Q: What surface does the binder cover?

A: A patch of helix, strand and loop on a bacterial GAF domain-containing protein, mixing hydrophobic side chains, acidic ones and accessible backbone. The 92-residue minibinder meets it mainly with its first and third helices. All structures here are computed, and each outcome is inferred from a predicted interface, not measured.

Q: The target sequence is: MLTHANAVTTFRQLLRTKGVRAALGFLNSISTHRFTALFRFEGGTLRNLHLIDRENPRVERCPDLPVLESYCVYVRNSAKPFLVDDSLHDERVEGHPKRQVVQSYCGVPLINVDGTLFGTICHFDFKPIPFTRDEAFLLDEVAPLLIEAIQATEWYPEIG

The starting binder, our first parent sequence, is: DDDFDDVDDYFDNDLYLRRVYYRYARRFYRILKKYGKKVLSKKQYKKYKKKLKKIFRAIKKGASSKEYRKLGRKFFKKLFRFLYKYFLFDDD

The two are predicted to dock like this:
């Protein structure tokens, strides 16, 4: 059985040797949720950098969308994680346009080393699948590693 | 319920952001200590080490997100430029 500490170690190794998408594929493979996504905030727009959809592995991205049309808006507004196990029984997302569609979500802010907000790393599903504590903590633990890799790629593209 | 409460406490906004900043400061310090002398002059190394200790003290005293960004904005970017290779390839 994969422990939390072993999962972070495996994620770091994949990130270093195979890159961001491979590391996200690993996170998705140990999640109970269909989707894993990496997003960048660009004004009012949520730009998808990577999408893992285990049911459609050839799809690598989704279209950009307004931040307000994603639960990532709650991560942006609070600068802290947002977790919904069952959107139809969660009053915090009442009135949100994706409430009927995205029924479980766990998103963690990607905070740049200078403290500014870059984007989100999240798991989500069209079904109300509860998150375990380990799943939520794992996303939070890998978030700074993702930022380090993204910033290295932006400065020195030959690495990534 | 107990697991759910632990997650909520862990992600509390006041503690969460300070924990994030502390993790970055610790990681930069470890990488600087292990690899810094390979890529920095003796003078630069002492300067960056002193600045990191200042940032650590500010975080421990409860620096706001605004204060953290002011202390670190140019500093972390500059230091990362020297050390970025070691962040990706350091296993420990």
């Amino acid at each position: 059985m994969l422990t939390h500490a072993n999962a972070v170690t495996t994620f770091r190794q994949l990130l270093r040797t195979k890159g961001v998408r491979a590391a996200l594929g690993f996170l998705n493979s140990i999640s109970t949720h269909r989707f894993t996504a990496l997003f960048r905030f660009e004004g009012g727009t949520l730009r998808n950098l990577h999408l893992i959809d285990r049911e459609n592995p050839r799809v690598e991205r989704c279209p950009d969308l307004p931040v307000l049309e994603s639960y990532c808006v709650y991560v942006r507004n609070s600068a802290k994680p947002f977790l919904v196990d069952d959107s139809l029984h969660d009053e915090r997302v009442e009135g949100h346009p994706k409430r009927q569609v995205v029924q479980s979500y766990c998103g963690v802010p990607l905070i740049n080393v200078d403290g500014t907000l870059f984007g989100t790393i999240c798991h989500f599903d069209f079904k109300p699948i509860p998150f375990t504590r380990d799943e939520a903590f794992l996303l939070d633990e890998v978030a700074p590693l993702l930022i380090e890799a993204i910033q290295a790629t932006e400065w020195y593209p030959e690495i990534g | 319920d107990d697991d759910f409460d632990d997650v909520d406490d862990y992600f509390d906004n006041d503690l969460y952001l300070r924990r994030v900043y502390y993790r970055y400061a610790r990681r930069f310090y470890r990488i600087l200590k292990k690899y810094g002398k390979k890529v920095l002059s003796k003078k630069q190394y002492k300067k960056y080490k002193k600045k990191l200790k200042k940032i650590f003290r500010a975080i421990k005293k409860g620096a706001s997100s605004k204060e953290y960004r002011k202390l670190g904005r140019k500093f972390f970017k500059k230091l990362f430029r020297f050390l970025y290779k070691y962040f990706l390839f350091d296993d420990d």

The first mutant is D12E/R73K/Y84H. Binder Asp12 and Arg73 only graze the target, while Tyr84 rests on target Tyr156 and Ile159. Is the change favourable?

A: Yes, it is predicted to be, and this becomes the parent sequence. Glu12 and Lys73 make no lasting contact, and His84 only brushes those same partners. Binder Arg19 gains a salt bridge to target Asp140, which may help, but no single edit can be credited.

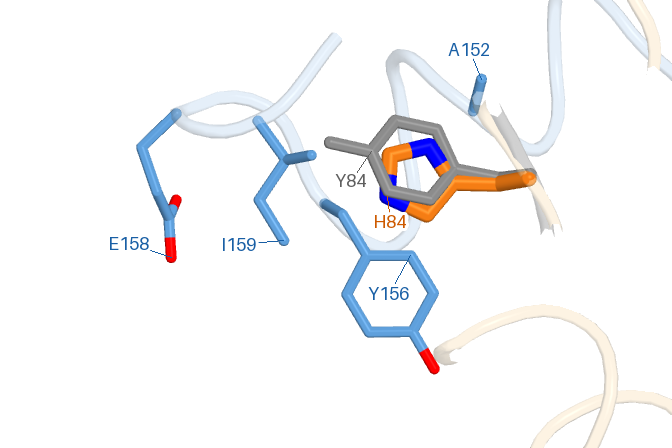
Y84H beside target Ala152, Tyr156 and Ile159, with the old side chain gray, the new one orange and target residues blue. The close-ups each come from a single predicted structure, whose polar contacts are dashed; the text follows the consensus of the predictions, so the two can differ.

Q: In helix 3, Lys77 lies against target Trp155 and has a backbone hydrogen bond with Tyr156. Binder Phe80 covers target Gln151, Ala152, Trp155 and Tyr156. What happens with K77F/F80L?

A: Predicted binding is roughly unchanged, so the parent sequence stays. Leu80 hardly reaches the target, but Phe77 spreads over target Val113, Asp114, Gln151 and Trp155. The new ring may compensate for the lost one.

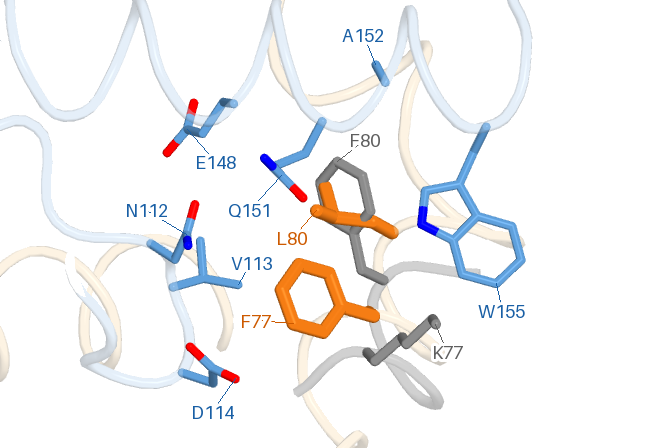
K77F/F80L near target Val113, Asp114, Gln151 and Trp155.

Q: Binder Asn13 has a backbone hydrogen bond with target Lys80, Arg81 leans on target Tyr156, and Phe87 on target Glu148. Could N13E/R81Q/F87W cost some grip?

A: Yes, the modelled grip loosens, and the mutant is dropped. Glu13 loses contact, while Gln81 and Trp87 keep their partners and add hydrogen bonds. The loss at 13 or the added negative charge against an acidic patch may outweigh those gains.

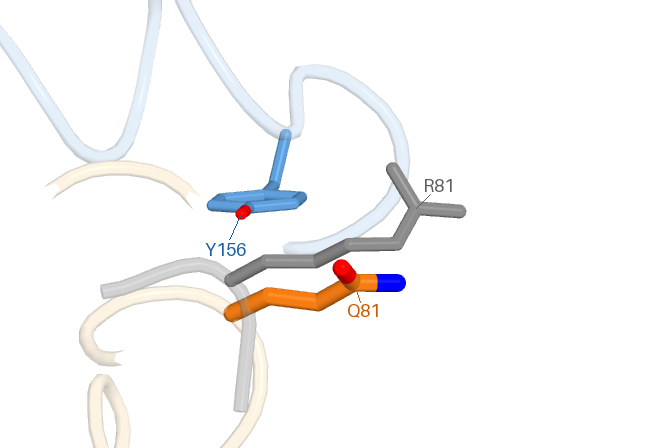
R81Q beside target Tyr156.

Q: Binder Arg23 skims target Asp140, Glu141 and Pro144, Lys77 meets target Trp155 and Tyr156, and Phe89 grazes target Arg16. Is R23F/K77E/F89Y tighter or looser than the parent sequence?

A: Looser in the prediction, so it is set aside. Phe23 settles on target Pro144, Glu77 keeps Trp155, and Tyr89 has no stable partner. Removing two positive charges and adding a negative one probably suits this acidic surface poorly.

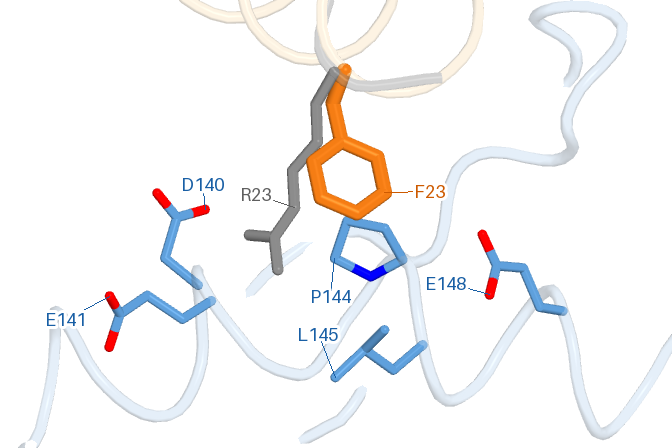
R23F near target Asp140, Glu141 and Pro144.

Q: Binder Tyr68 hydrogen-bonds to the backbone of target Val113 and touches Gly115. In the tail, Phe89 and Asp91 brush target Arg16 and Arg12, respectively. Does Y68I/F89Q/D91K tighten or loosen binding?

A: Neither, as modelled, and the parent sequence stands. Ile68 loses contact, and Gln89 and Lys91 remain marginal. The Tyr68 hydrogen bond seems dispensable, at least in this combination.

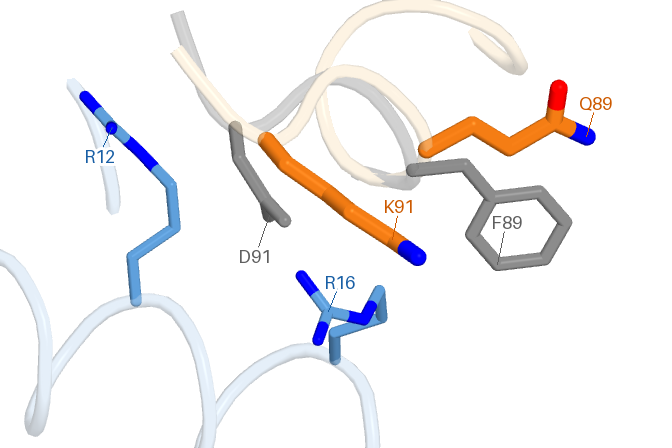
F89Q/D91K near target Arg12 and Arg16.

Q: Binder Tyr16 sits against target Lys80, Pro81 and Pro109 and hydrogen-bonds to Asp140. Binder Leu88 touches target Ala149 and has a backbone hydrogen bond with Arg16. Does Y16W/L88F improve or worsen binding?

A: It greatly worsens predicted binding and is discarded. The binder cannot be placed reliably, so there are no new contacts to read. Tryptophan lacks tyrosine's hydroxyl and both replacements are bulkier, so either could disrupt a close fit.

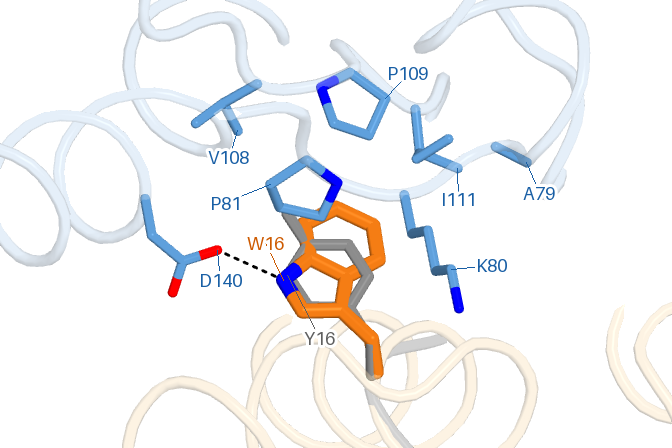
Y16W by target Lys80, Pro81, Pro109 and Asp140.

Q: Binder Leu17 nestles against target Ala79 and Ile111, Phe76 against target Val113, and Asp90 just reaches target Arg12. Is L17F/F76V/D90N favourable?

A: No, it is predicted to be highly unfavourable and is not kept. No trustworthy arrangement of the complex emerges. A rigid ring at 17 might crowd the target, or the smaller Val76 might leave a gap in the binder's packing.

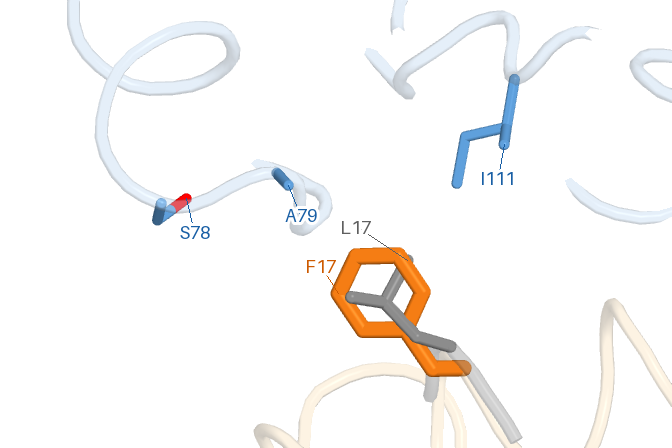
L17F by target Ser78, Ala79 and Ile111.

Q: Binder Arg19 forms a salt bridge with target Asp140, and Arg81 touches target Tyr156. Binder Tyr24 hydrogen-bonds to the backbone of target Ile111 and contacts Asn112, Val113 and Pro144. What happens with R19L/Y24F/R81Y?

A: Computed binding weakens, so the parent sequence remains. Leu19 loses contact, Phe24 touches target Val113, Pro144 and Ile147 without the hydrogen bond, and Tyr81 meets target Tyr156 and Ile159. The extra hydrophobic contact probably fails to repay the lost polar interactions.

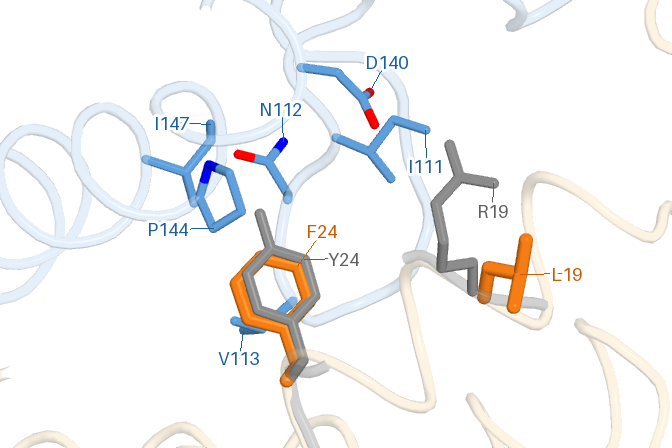
R19L/Y24F near target Ile111, Val113, Asp140 and Pro144.

Q: Binder Lys77 and Phe80 both meet target Trp155 and Tyr156, with Phe80 also on Gln151 and Ala152. Could K77I/F80N cost some grip?

A: Yes, the predicted grip loosens, and the edits are left behind. Both new residues merely skim the target, and neither holds Trp155. Unlike K77F/F80L, this mutant has no ring at either position, which may explain the difference.

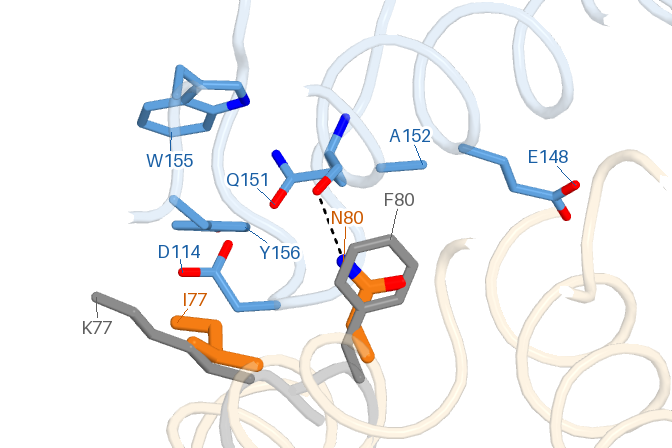
K77I/F80N near target Gln151, Trp155 and Tyr156.

Q: Binder Tyr24 bonds to the target's Ile111 backbone amid Asn112, Val113 and Pro144, while Phe87 rests on target Glu148. Is Y24R/F87L a tighter or a looser binder?

A: Tighter, by prediction, and it becomes the parent sequence. Arg24 hydrogen-bonds to the backbone of target Ile111 and Asn112 and still touches Val113, while Leu87 keeps Glu148. Binder Tyr21 also gains a bond to the target's Gly115 backbone, and Arg23 a salt bridge to Glu141. Arginine's hydrogen-bond donors plausibly suit the backbone carbonyls here, though F87L may contribute.

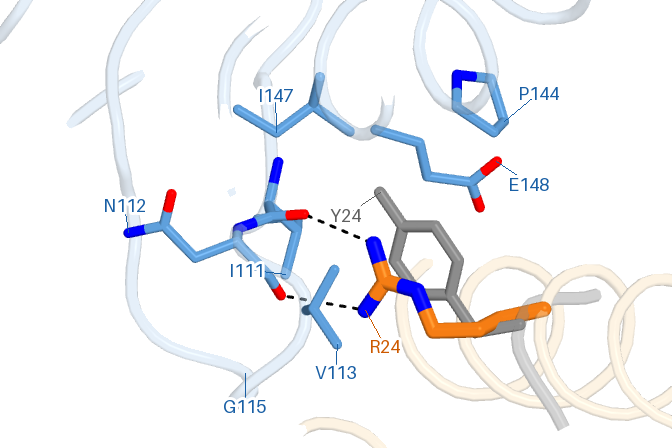
Y24R by target Ile111, Asn112, Val113 and Glu148.

Q: Binder Tyr21 now has that bond to target Gly115, and Arg81 lies on target Tyr156. Is binding tightened or loosened with Y21H/R81K?

A: Seemingly neither in the model, so nothing is carried forward. His21 only brushes target Ile111 and Gly115, and Lys81 keeps Tyr156. Binder Arg24 gains a salt bridge to target Glu148, perhaps offsetting the lost bond.

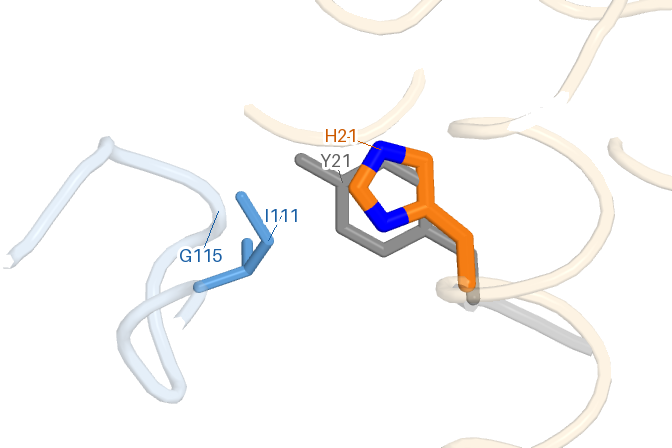
Y21H near target Ile111 and Gly115.

Q: Binder Leu17 contacts target Ala79 and Ile111, and Phe89 lies against target Arg16. Does L17M/F89L improve or worsen binding?

A: The prediction looks neutral, and the parent sequence is retained. Met17 keeps target Ile111 but not Ala79, and Leu89 only grazes Arg16. Flexible methionine may fit where a phenylalanine ring would not.

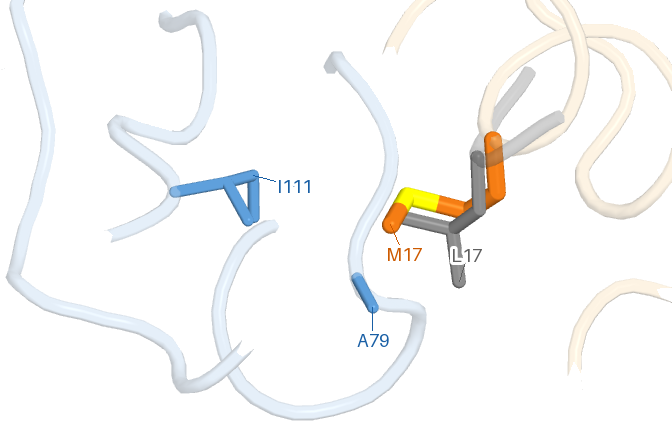
L17M beside target Ala79 and Ile111.

Q: Binder Arg26 in helix 1, Lys47 in helix 2 and Ala63 in a loop have no lasting contact with the target. Is R26K/K47Y/A63M favourable?

A: Yes, favourable as computed, making it the parent sequence. The new residues have no stable target contact either. Binder Arg24 gains the salt bridge to target Glu148 and Arg27 reaches target Leu145, while the contacts of Leu17 with Ala79 and Arg23 with Glu141 lapse. Any effect is presumably indirect, and the contacts do not explain it.

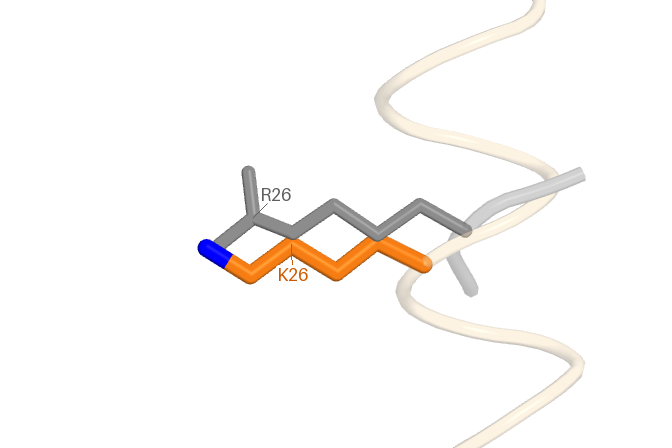
R26K, with no target residue close enough to draw.

Q: In this parent sequence, Tyr21 only skims target Gly115, and Arg81 still meets target Tyr156. What happens with Y21H/R81K here?

A: Predicted binding again hardly changes, and the edits are not adopted. His21 brushes target Ile111 and Gly115, and Lys81 stays on Tyr156. Both swaps appear tolerated in either background.

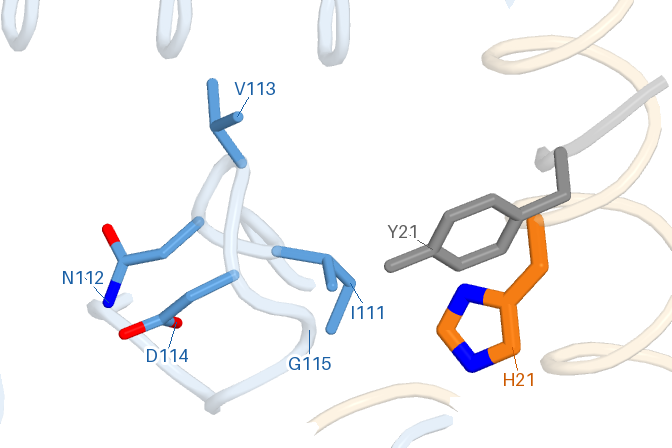
Y21H near target Ile111, Val113 and Gly115.

Q: Asp8 in the binder's opening loop, and Lys51 and Lys61 in helix 2, lack stable target partners. Could D8E/K51R/K61N cost some grip?

A: No, the modelled grip stays about the same, as does the parent sequence. None of the replacements engages the target, which probably explains the lack of effect, although binder Lys77 loses touch with target Asp114.

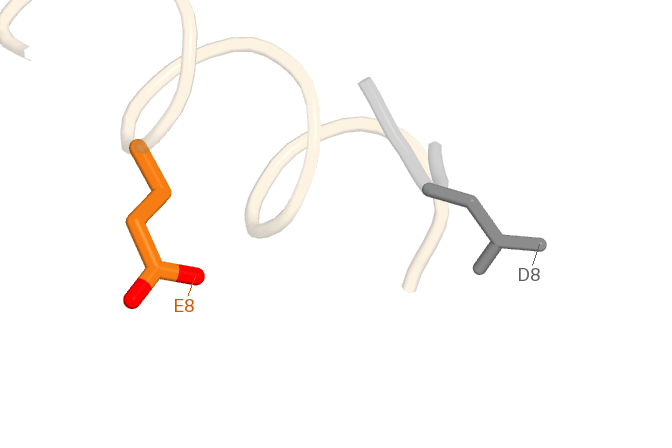
D8E, with the old binder laid onto the new pose and no target residue close enough to draw.

Q: Which design is best overall?

A: The one carrying D12E/R26K/Y24R/K47Y/A63M/R73K/Y84H/F87L. It is predicted to bind far better than the start, with a confidently modelled interface.

Its sequence is: DDDFDDVDDYFENDLYLRRVYYRRAKRFYRILKKYGKKVLSKKQYKYYKKKLKKIFRAIKKGMSSKEYRKLGKKFFKKLFRFLHKYLLFDDD

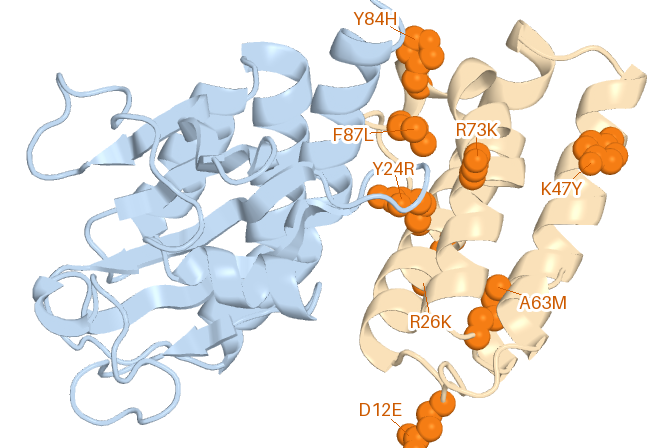
The whole final complex, with the target pale blue, the binder pale orange and side chains that differ from the start as orange spheres.

Q: What does this target want from a binder?

A: In helix 1, the predictions favor Tyr16 against target Pro81 and Pro109, with a hydrogen bond to Asp140, and leucine or methionine at 17 against Ile111. They favor arginine at 24, donating hydrogen bonds to the target's Ile111 and Asn112 backbone and joining binder Arg27 in salt bridges to Glu148.

In helix 3, they favor an aromatic ring near target Gln151 and Trp155, supplied by Phe80 or possibly from position 77. Binder Arg69 covers target Gly115 and Thr116, Lys77 meets Asp114 and Trp155, and Arg81 and His84 flank Tyr156. In the tail, Leu88 lies against target Arg12, Leu15, Arg16 and Leu145.

The predictions argue against bulkier rings at 16, 17 or 88, shrinking Phe76, leaving both 77 and 80 without a ring, removing the hydrogen-bond donor at 24, and stripping positive charge opposite the target's acidic residues. Each warning comes from combined edits, so the blame on any one position remains an inference.